# Nanobody design against the acyl-CoA thioesterase YigI

Target, medium/long-chain acyl-CoA thioesterase YigI from Pseudomonadota: MSKTRIPFPIHIPFVEKLGLELHGFGHGHADLRVDLTEAHTNSWEVAHGGVVMTMLDVAMAHAARSAHAFEPGHRGGVATIEMKTSFMRPAQGQLRAVGKLLHKTATMAFCEAHLYDDSGELCAHASGTFKVLRGLPGRDGVKHTKAVTPPPDQP

Starting nanobody, numbered sequentially along the chain: EVQLVESGGGLVQAGDSLRLSCTASGRTLSDASVAWFRQAPGKEREFVSVILWLILSTDYADSVRGRFSISADSAKNTVYLQMNSLKPEDTAVYYCAVNDGDLFRNPRRPENYDHWGQGTQVTVSS

In silico complex, binder last:
């Protein structure tokens, strides 16, 4: 069976454990999807707000990353500084989060994201601010994201 | 003026394959969403497939997933729909559509497309 998803450009254990799928990113945009399971739901049997927020955050972060994938030599990542989420409708079924880079500076990225259910209804919106990093200082020196996967082939 | 021309429709038997083409003039497709919709007699236009060219993402209606494949050729400014294992239920007029928009426009909604082709008939006999 043909698959449309691509591997994430970095190893993100939490995102992988939730079963989030990357279906494309580039040119300041990202497309994430998930098939909801019971493990994703809240007590009303719809997507838990934390899952929704994670999808929006990761979509915005990958939109920001996509701008750096086109700069020579850049192998860092982005870190969330803040985000605001509005939950407008219950989210059920297959969910899709689209992230969009609005503006970047040398060190910051400003993004927006929308989450849709499988009927195409807008269920949630977020805006966020991200720090652009070449490496993350750590206990034993500067940390880098795991090796970058090549961008997807153009059709 | 943006124009989209579909071709490749026809009459086939169940189980056969067809390839539809949609060629654009007046606009390059390299930053667009290009979709296929279909409309059977007496029914509403329904989403079939889309390619989100900017990020190379594709999507399919559940009824065609695994049987249909969308692709693009930027040199020819053309999008293709490969339709395999055709069923009588696939009988419809197939339209291609393009928007010039923001990926925030839901690509499954026909109201989010700015230009439409005239359509090509696909008829699948049992």
């Amino acid at each position: 069976m043909s698959k449309t998803r691509i591997p994430f450009p970095i190893h993100i254990p939490f995102v992988e454990k939730l079963g989030l799928e990357l279906h494309g990113f580039g040119h300041g945009h990202a497309d994430l999807r998930v098939d909801l399971t019971e493990a994703h739901t809240n007590s009303w049997e719809v997507a838990h707000g934390g899952v929704v927020m994670t999808m929006l955050d990761v979509a915005m972060a990958h939109a920001a990353r996509s701008a750096h994938a086109f700069e020579p030599g850049h192998r860092g990542g982005v870190a969330t500084i803040e985000m605001k989420t509005s939950f407008m409708r219950p989210a059920q079924g297959q969910l899709r989060a689209v992230g969009k880079l609005l503006h970047k500076t040398a060190t910051m990225a400003f993004c927006e994201a929308h989450l849709y259910d499988d009927s195409g209804e807008l269920c949630a919106h977020a805006s966020g601010t991200f720090k652009v990093l070449r490496g993350l200082p750590g206990r034993d020196g500067v940390k880098h994201t795991k090796a970058v996967t090549p961008p997807p082939d153009q059709p | 003026e943006v124009q989209l021309v579909e071709s490749g429709g026809g009459l086939v038997q169940a189980g056969d394959s067809l390839r539809l083409s949609c060629t654009a003039s007046g606009r390059t497709l390299s930053d667009a969403s290009v979709a296929w919709f279909r409309q059977a007699p007496g029914k509403e236009r329904e989403f079939v497939s889309v390619i989100l060219w900017l990020i190379l993402s594709t999507d399919y209606a559940d009824s065609v997933r695994g049987r249909f494949s969308i692709s693009a050729d930027s040199a020819k400014n053309t999008v293709y729909l490969q339709m395999n294992s055709l069923k009588p239920e696939d009988t419809a007029v197939y339209y291609c559509a393009v928007n010039d928009g923001d990926l925030f426009r839901n690509p499954r909604r026909p109201e989010n497309y700015d230009h439409w082709g005239q359509g090509t008939q696909v008829t699948v006999s049992s």

All structures and binding effects described here are computed, and would need to be confirmed by experiment.

## 1. S57T

S57T, in CDR2, is predicted to bind more weakly than the starting design, which remains the template. The binder's S57 hydrogen bonds to target D31, R33 and the backbone of H23, all on β-strands. With threonine, the binder cannot be placed reliably. The hydroxyl is still available, so the added methyl group may crowd this polar site.

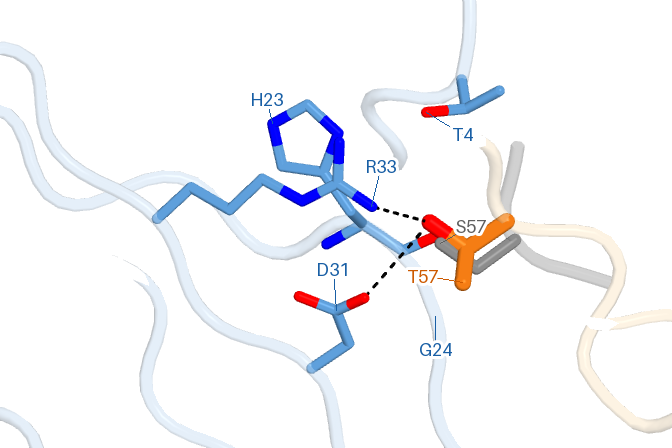
S57T near target H23, D31 and R33, with the old side chain gray, the new one orange and target residues blue. Each close-up shows one of several predicted models, with close polar atoms joined by dashes; the text follows the consensus of the predictions, so the two can differ.

## 2. I55Q

The CDR2 change I55Q is expected to hurt binding and is dropped. Binder I55 lies against target G24, F25, G26 and H29, while the glutamine variant has no dependable binding orientation. Glycines leave a strand's backbone exposed, and a branched hydrocarbon probably covers this surface better than a flexible amide.

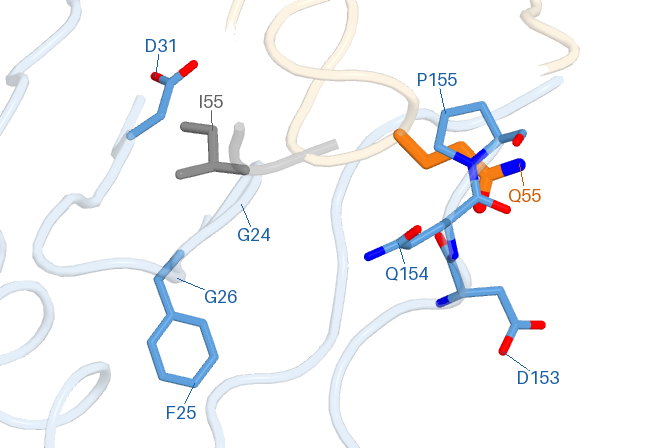
I55Q, laid onto the earlier design's pose, with target G24, F25, G26 and D31.

## 3. F104L

F104L, in CDR3, leaves predicted binding about the same, and the template keeps F104. Both side chains rest on target V98, K100, E112, A113 and H114. Leucine retains the backbone hydrogen bond to target Y116 and adds one to H114, while binder N106 gains contact with Y116. A sizeable hydrophobic group appears sufficient here, even without a ring.

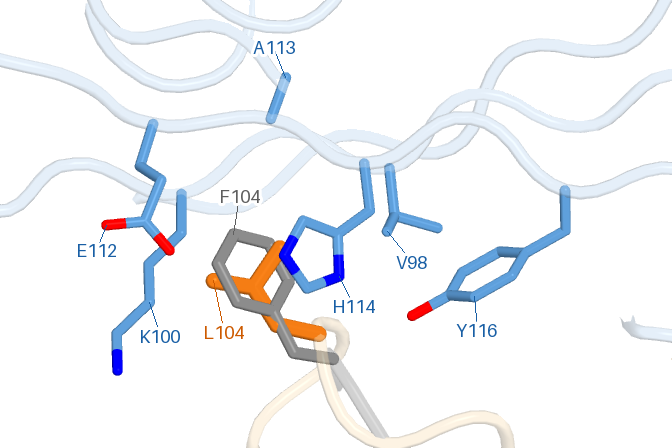
F104L among target V98, K100, E112, A113, H114 and Y116.

## 4. R105F

R105F, also in CDR3, is predicted to bind far more tightly and becomes the template. The arginine has no persistent contact with the target. F105 makes a backbone hydrogen bond to target Y116, while binder F104 loses its own. This exchange hardly explains so large an effect, though phenylalanine may favor a loop shape that fits the target.

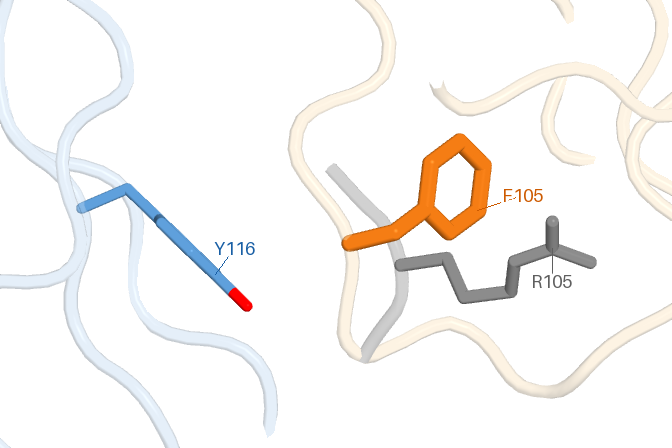
R105F beside target Y116.

## 5. F104T

F104T is expected to be a much weaker binder and is not kept. Binder F104 spans target V98, K100 and E112 through H114, but with threonine the modelled arrangement becomes uncertain. Since leucine is tolerated, threonine is probably too short and polar to cover these strands.

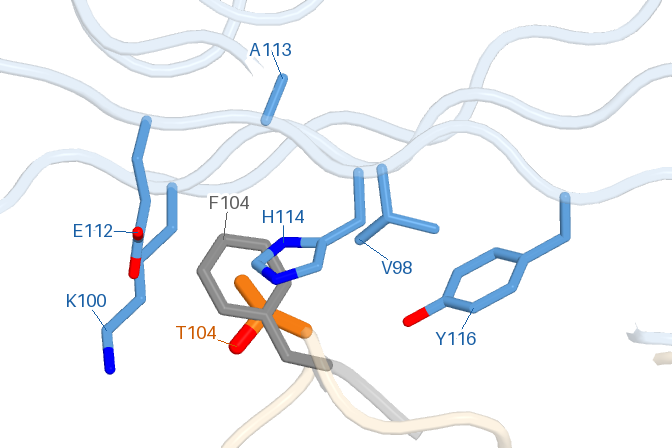
F104T with target V98, K100, E112, A113, H114 and Y116.

## 6. T58Y

The CDR2 change T58Y is predicted to stabilize the complex and is carried forward with R105F. Tyrosine preserves this position's backbone hydrogen bond to target R33 and also reaches T4, in a target helix. Binder F104 regains its backbone bond to target Y116. The ring's longer reach may contribute by adding contact without disturbing the R33 bond.

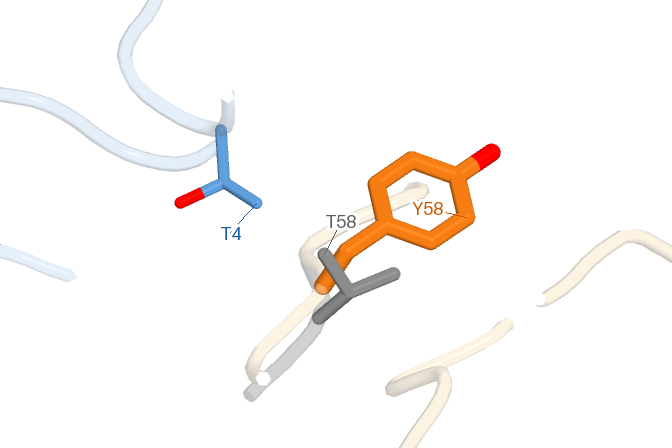
T58Y beside target T4.

## 7. I55V+Y58W

I55V+Y58W, both in CDR2, is far inferior by the score, so the template stands. Binder V55 keeps target G24 and F25, trades G26 for H29 and A30, and forms a backbone-to-backbone hydrogen bond with F25. W58 still touches target T4 but loses the bond to R33.

Elsewhere, binder S57 touches target H23 without bonding to its backbone, and binder D102 meets target H29. Binder F104 loses its bond to target Y116, and binder P107 its packing against target R96. The pattern suggests a shifted fit, which cannot be assigned to either change alone.

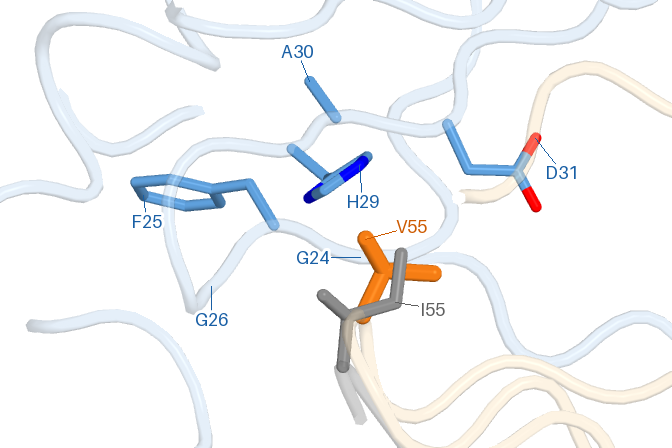
I55V with target G24, F25, G26, H29, A30 and D31.

## 8. N106H

N106H, in CDR3, is predicted to destabilize the complex and is set aside. Asparagine and histidine both sit against G120 in a target loop, so the differences lie in CDR2. Binder I55 picks up target H29 and D31, but binder S57 loses its hydrogen bond to D31 and Y58 its backbone bond to target R33. The bulkier ring may tilt the binder slightly.

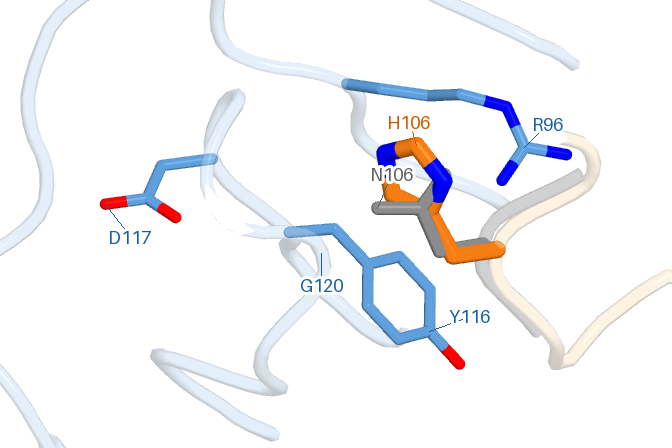
N106H near target R96, Y116, D117 and G120.

## 9. L52F+D59Y

L52F+D59Y, both in CDR2, is expected to help binding and joins the template. Binder L52 only grazes target D31 and R96, whereas F52 packs against R96. Y59 gives up the aspartate's salt bridge to target R33 but still lies against that residue. Aromatic rings often pair well with arginine, which may explain the gain, although neither change is tested alone.

Binder N106 now hydrogen bonds to the backbone of target S119, and binder R108 bonds to the backbone of target D118 and touches S119. Binder S57, F104 and F105 lose hydrogen bonds to target H23, Y116 and R96, respectively.

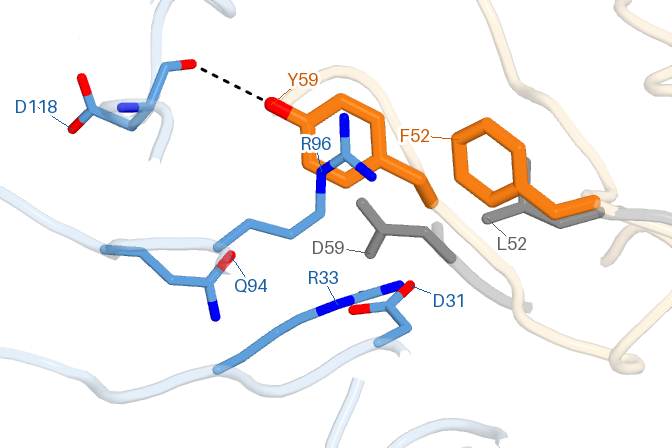
L52F+D59Y with target D31, R33, Q94, R96 and D118.

## 10. L54F+P107N

Much weaker binding is predicted for L54F+P107N, and the pair is discarded. In CDR2, F54 contacts target H27 and H29 just as leucine does. In CDR3, both proline and asparagine only brush target R96, while binder L103 gains contact with target V98. These contacts do not explain the decline. Removing proline could loosen the loop, but either change may be responsible.

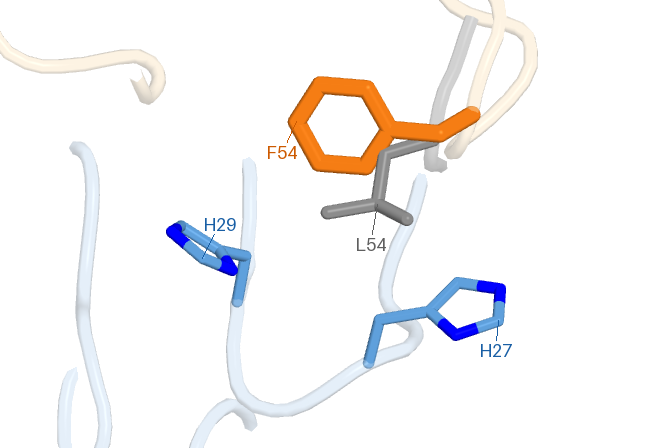
L54F beside target H27 and H29.

## 11. D102E+F104M

The CDR3 pair D102E+F104M is inferior by the score and is not adopted. Binder E102 preserves the salt bridge to target K100, and M104 covers the same residues as phenylalanine, plus target G99. Binder F105 recovers its backbone bond to target R96, while binder S57 touches target H23 and loses its bond to R33. That loss, or the greater flexibility of both new side chains, may account for the result.

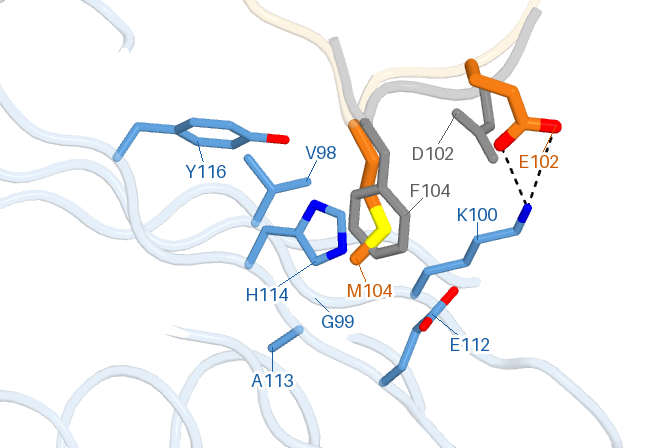
D102E+F104M among target V98, G99, K100, E112, A113, H114 and Y116.

## 12. S57N+Y58F

S57N+Y58F is expected to hurt binding severely, leaving the template unchanged. In the template, binder S57 hydrogen bonds to target D31 and R33, and the Y58 backbone also bonds to R33. The variant yields no trustworthy model of the complex. Crowding at position 57 would agree with round 1, but removal of the tyrosine hydroxyl could also matter.

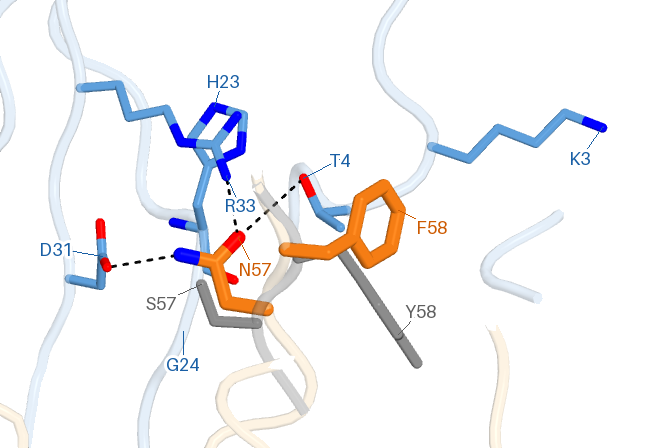
S57N+Y58F near target T4, H23, D31 and R33.

## 13. F105I+N106L

F105I+N106L, in CDR3, is predicted to destabilize the complex greatly and is rejected. Binder position 105 has only marginal contact with target R96 and Y116 in either form. N106 touches target G120 and hydrogen bonds to the backbone of S119 and G120, whereas leucine, lacking an amide, rests on Y116 instead. Binder F104 regains its bond to Y116, but binder D102 loses its salt bridge to target K100. The lost polar contacts are a plausible cause, though the two changes are not separated.

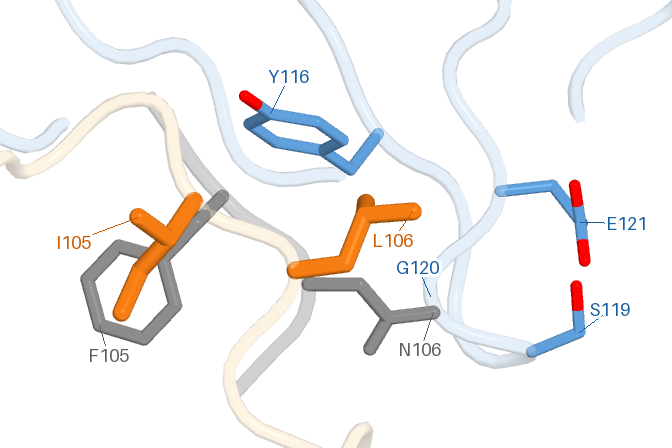
F105I+N106L with target Y116, S119, G120 and E121.

## 14. R108S

The CDR3 variant R108S is expected to be a weaker binder, so arginine stays. Binder R108 hydrogen bonds to the backbone of target D118 and lies against S119. Serine keeps only a faint contact with S119, and is probably too short to engage this loop.

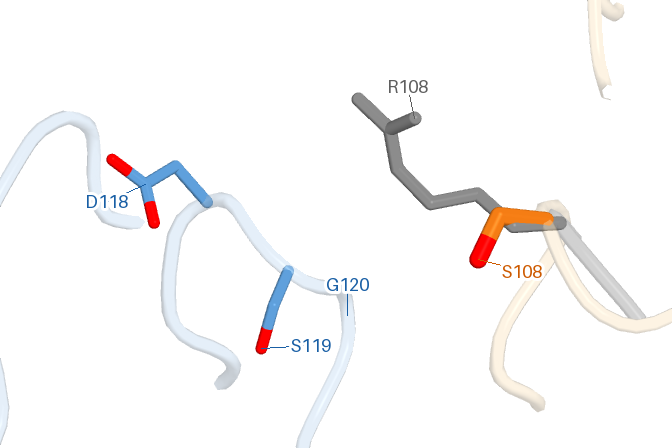
R108S beside target D118, S119 and G120.

## 15. S57H

S57H is predicted to bind far more weakly and is not retained. Serine fits against target D31 and hydrogen bonds to both D31 and R33, but with histidine the binder's position is poorly defined. Every replacement tried here is larger than serine and leaves the complex uncertain, which suggests that space is tight.

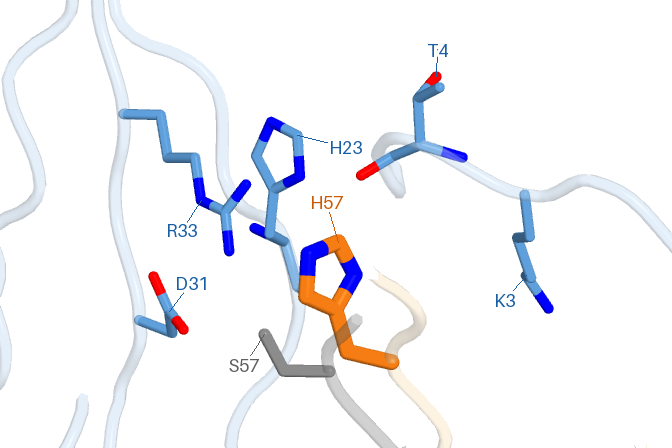
S57H near target T4, H23, D31 and R33.

## Final design and target preferences

The best design is the template from round 9, carrying L52F+T58Y+D59Y+R105F. It is predicted to bind far more tightly than the starting nanobody, with a confidently modelled interface.

Final sequence: EVQLVESGGGLVQAGDSLRLSCTASGRTLSDASVAWFRQAPGKEREFVSVIFWLILSYYYADSVRGRFSISADSAKNTVYLQMNSLKPEDTAVYYCAVNDGDLFFNPRRPENYDHWGQGTQVTVSS

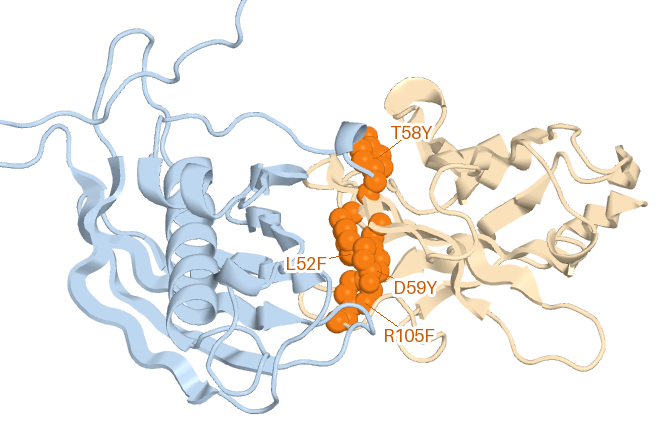
The final complex, with the target pale blue, the binder pale orange and side chains that differ from the start as orange spheres.

In the binder's CDR2, the predictions favor a small serine at 57 between target D31 and R33, and hydrophobic L54 and I55 over the target's G24–H29 segment. They favor F52 and Y59, tested together, against target R96 and R33. Tyrosine is preferred at 58, where its backbone bonds to R33, although its T4 contact is absent from the final model.

In CDR3, they favor a bulky hydrophobic residue at 104, phenylalanine or leucine, across target V98, K100 and E112–H114. Phenylalanine is strongly preferred to arginine at 105 despite little direct contact. Binder N106 and R108 supply hydrogen bonds to the target's D118–G120 backbone. Binder L103 rests on target H29, and binder D102 and R109 form salt bridges with target K100 and E121.

The predictions argue against larger residues at binder position 57, glutamine at 55, threonine at 104, histidine at 106 and serine at 108. The pairs I55V+Y58W, L54F+P107N, D102E+F104M, S57N+Y58F and F105I+N106L are also disfavored, although their individual effects remain unresolved.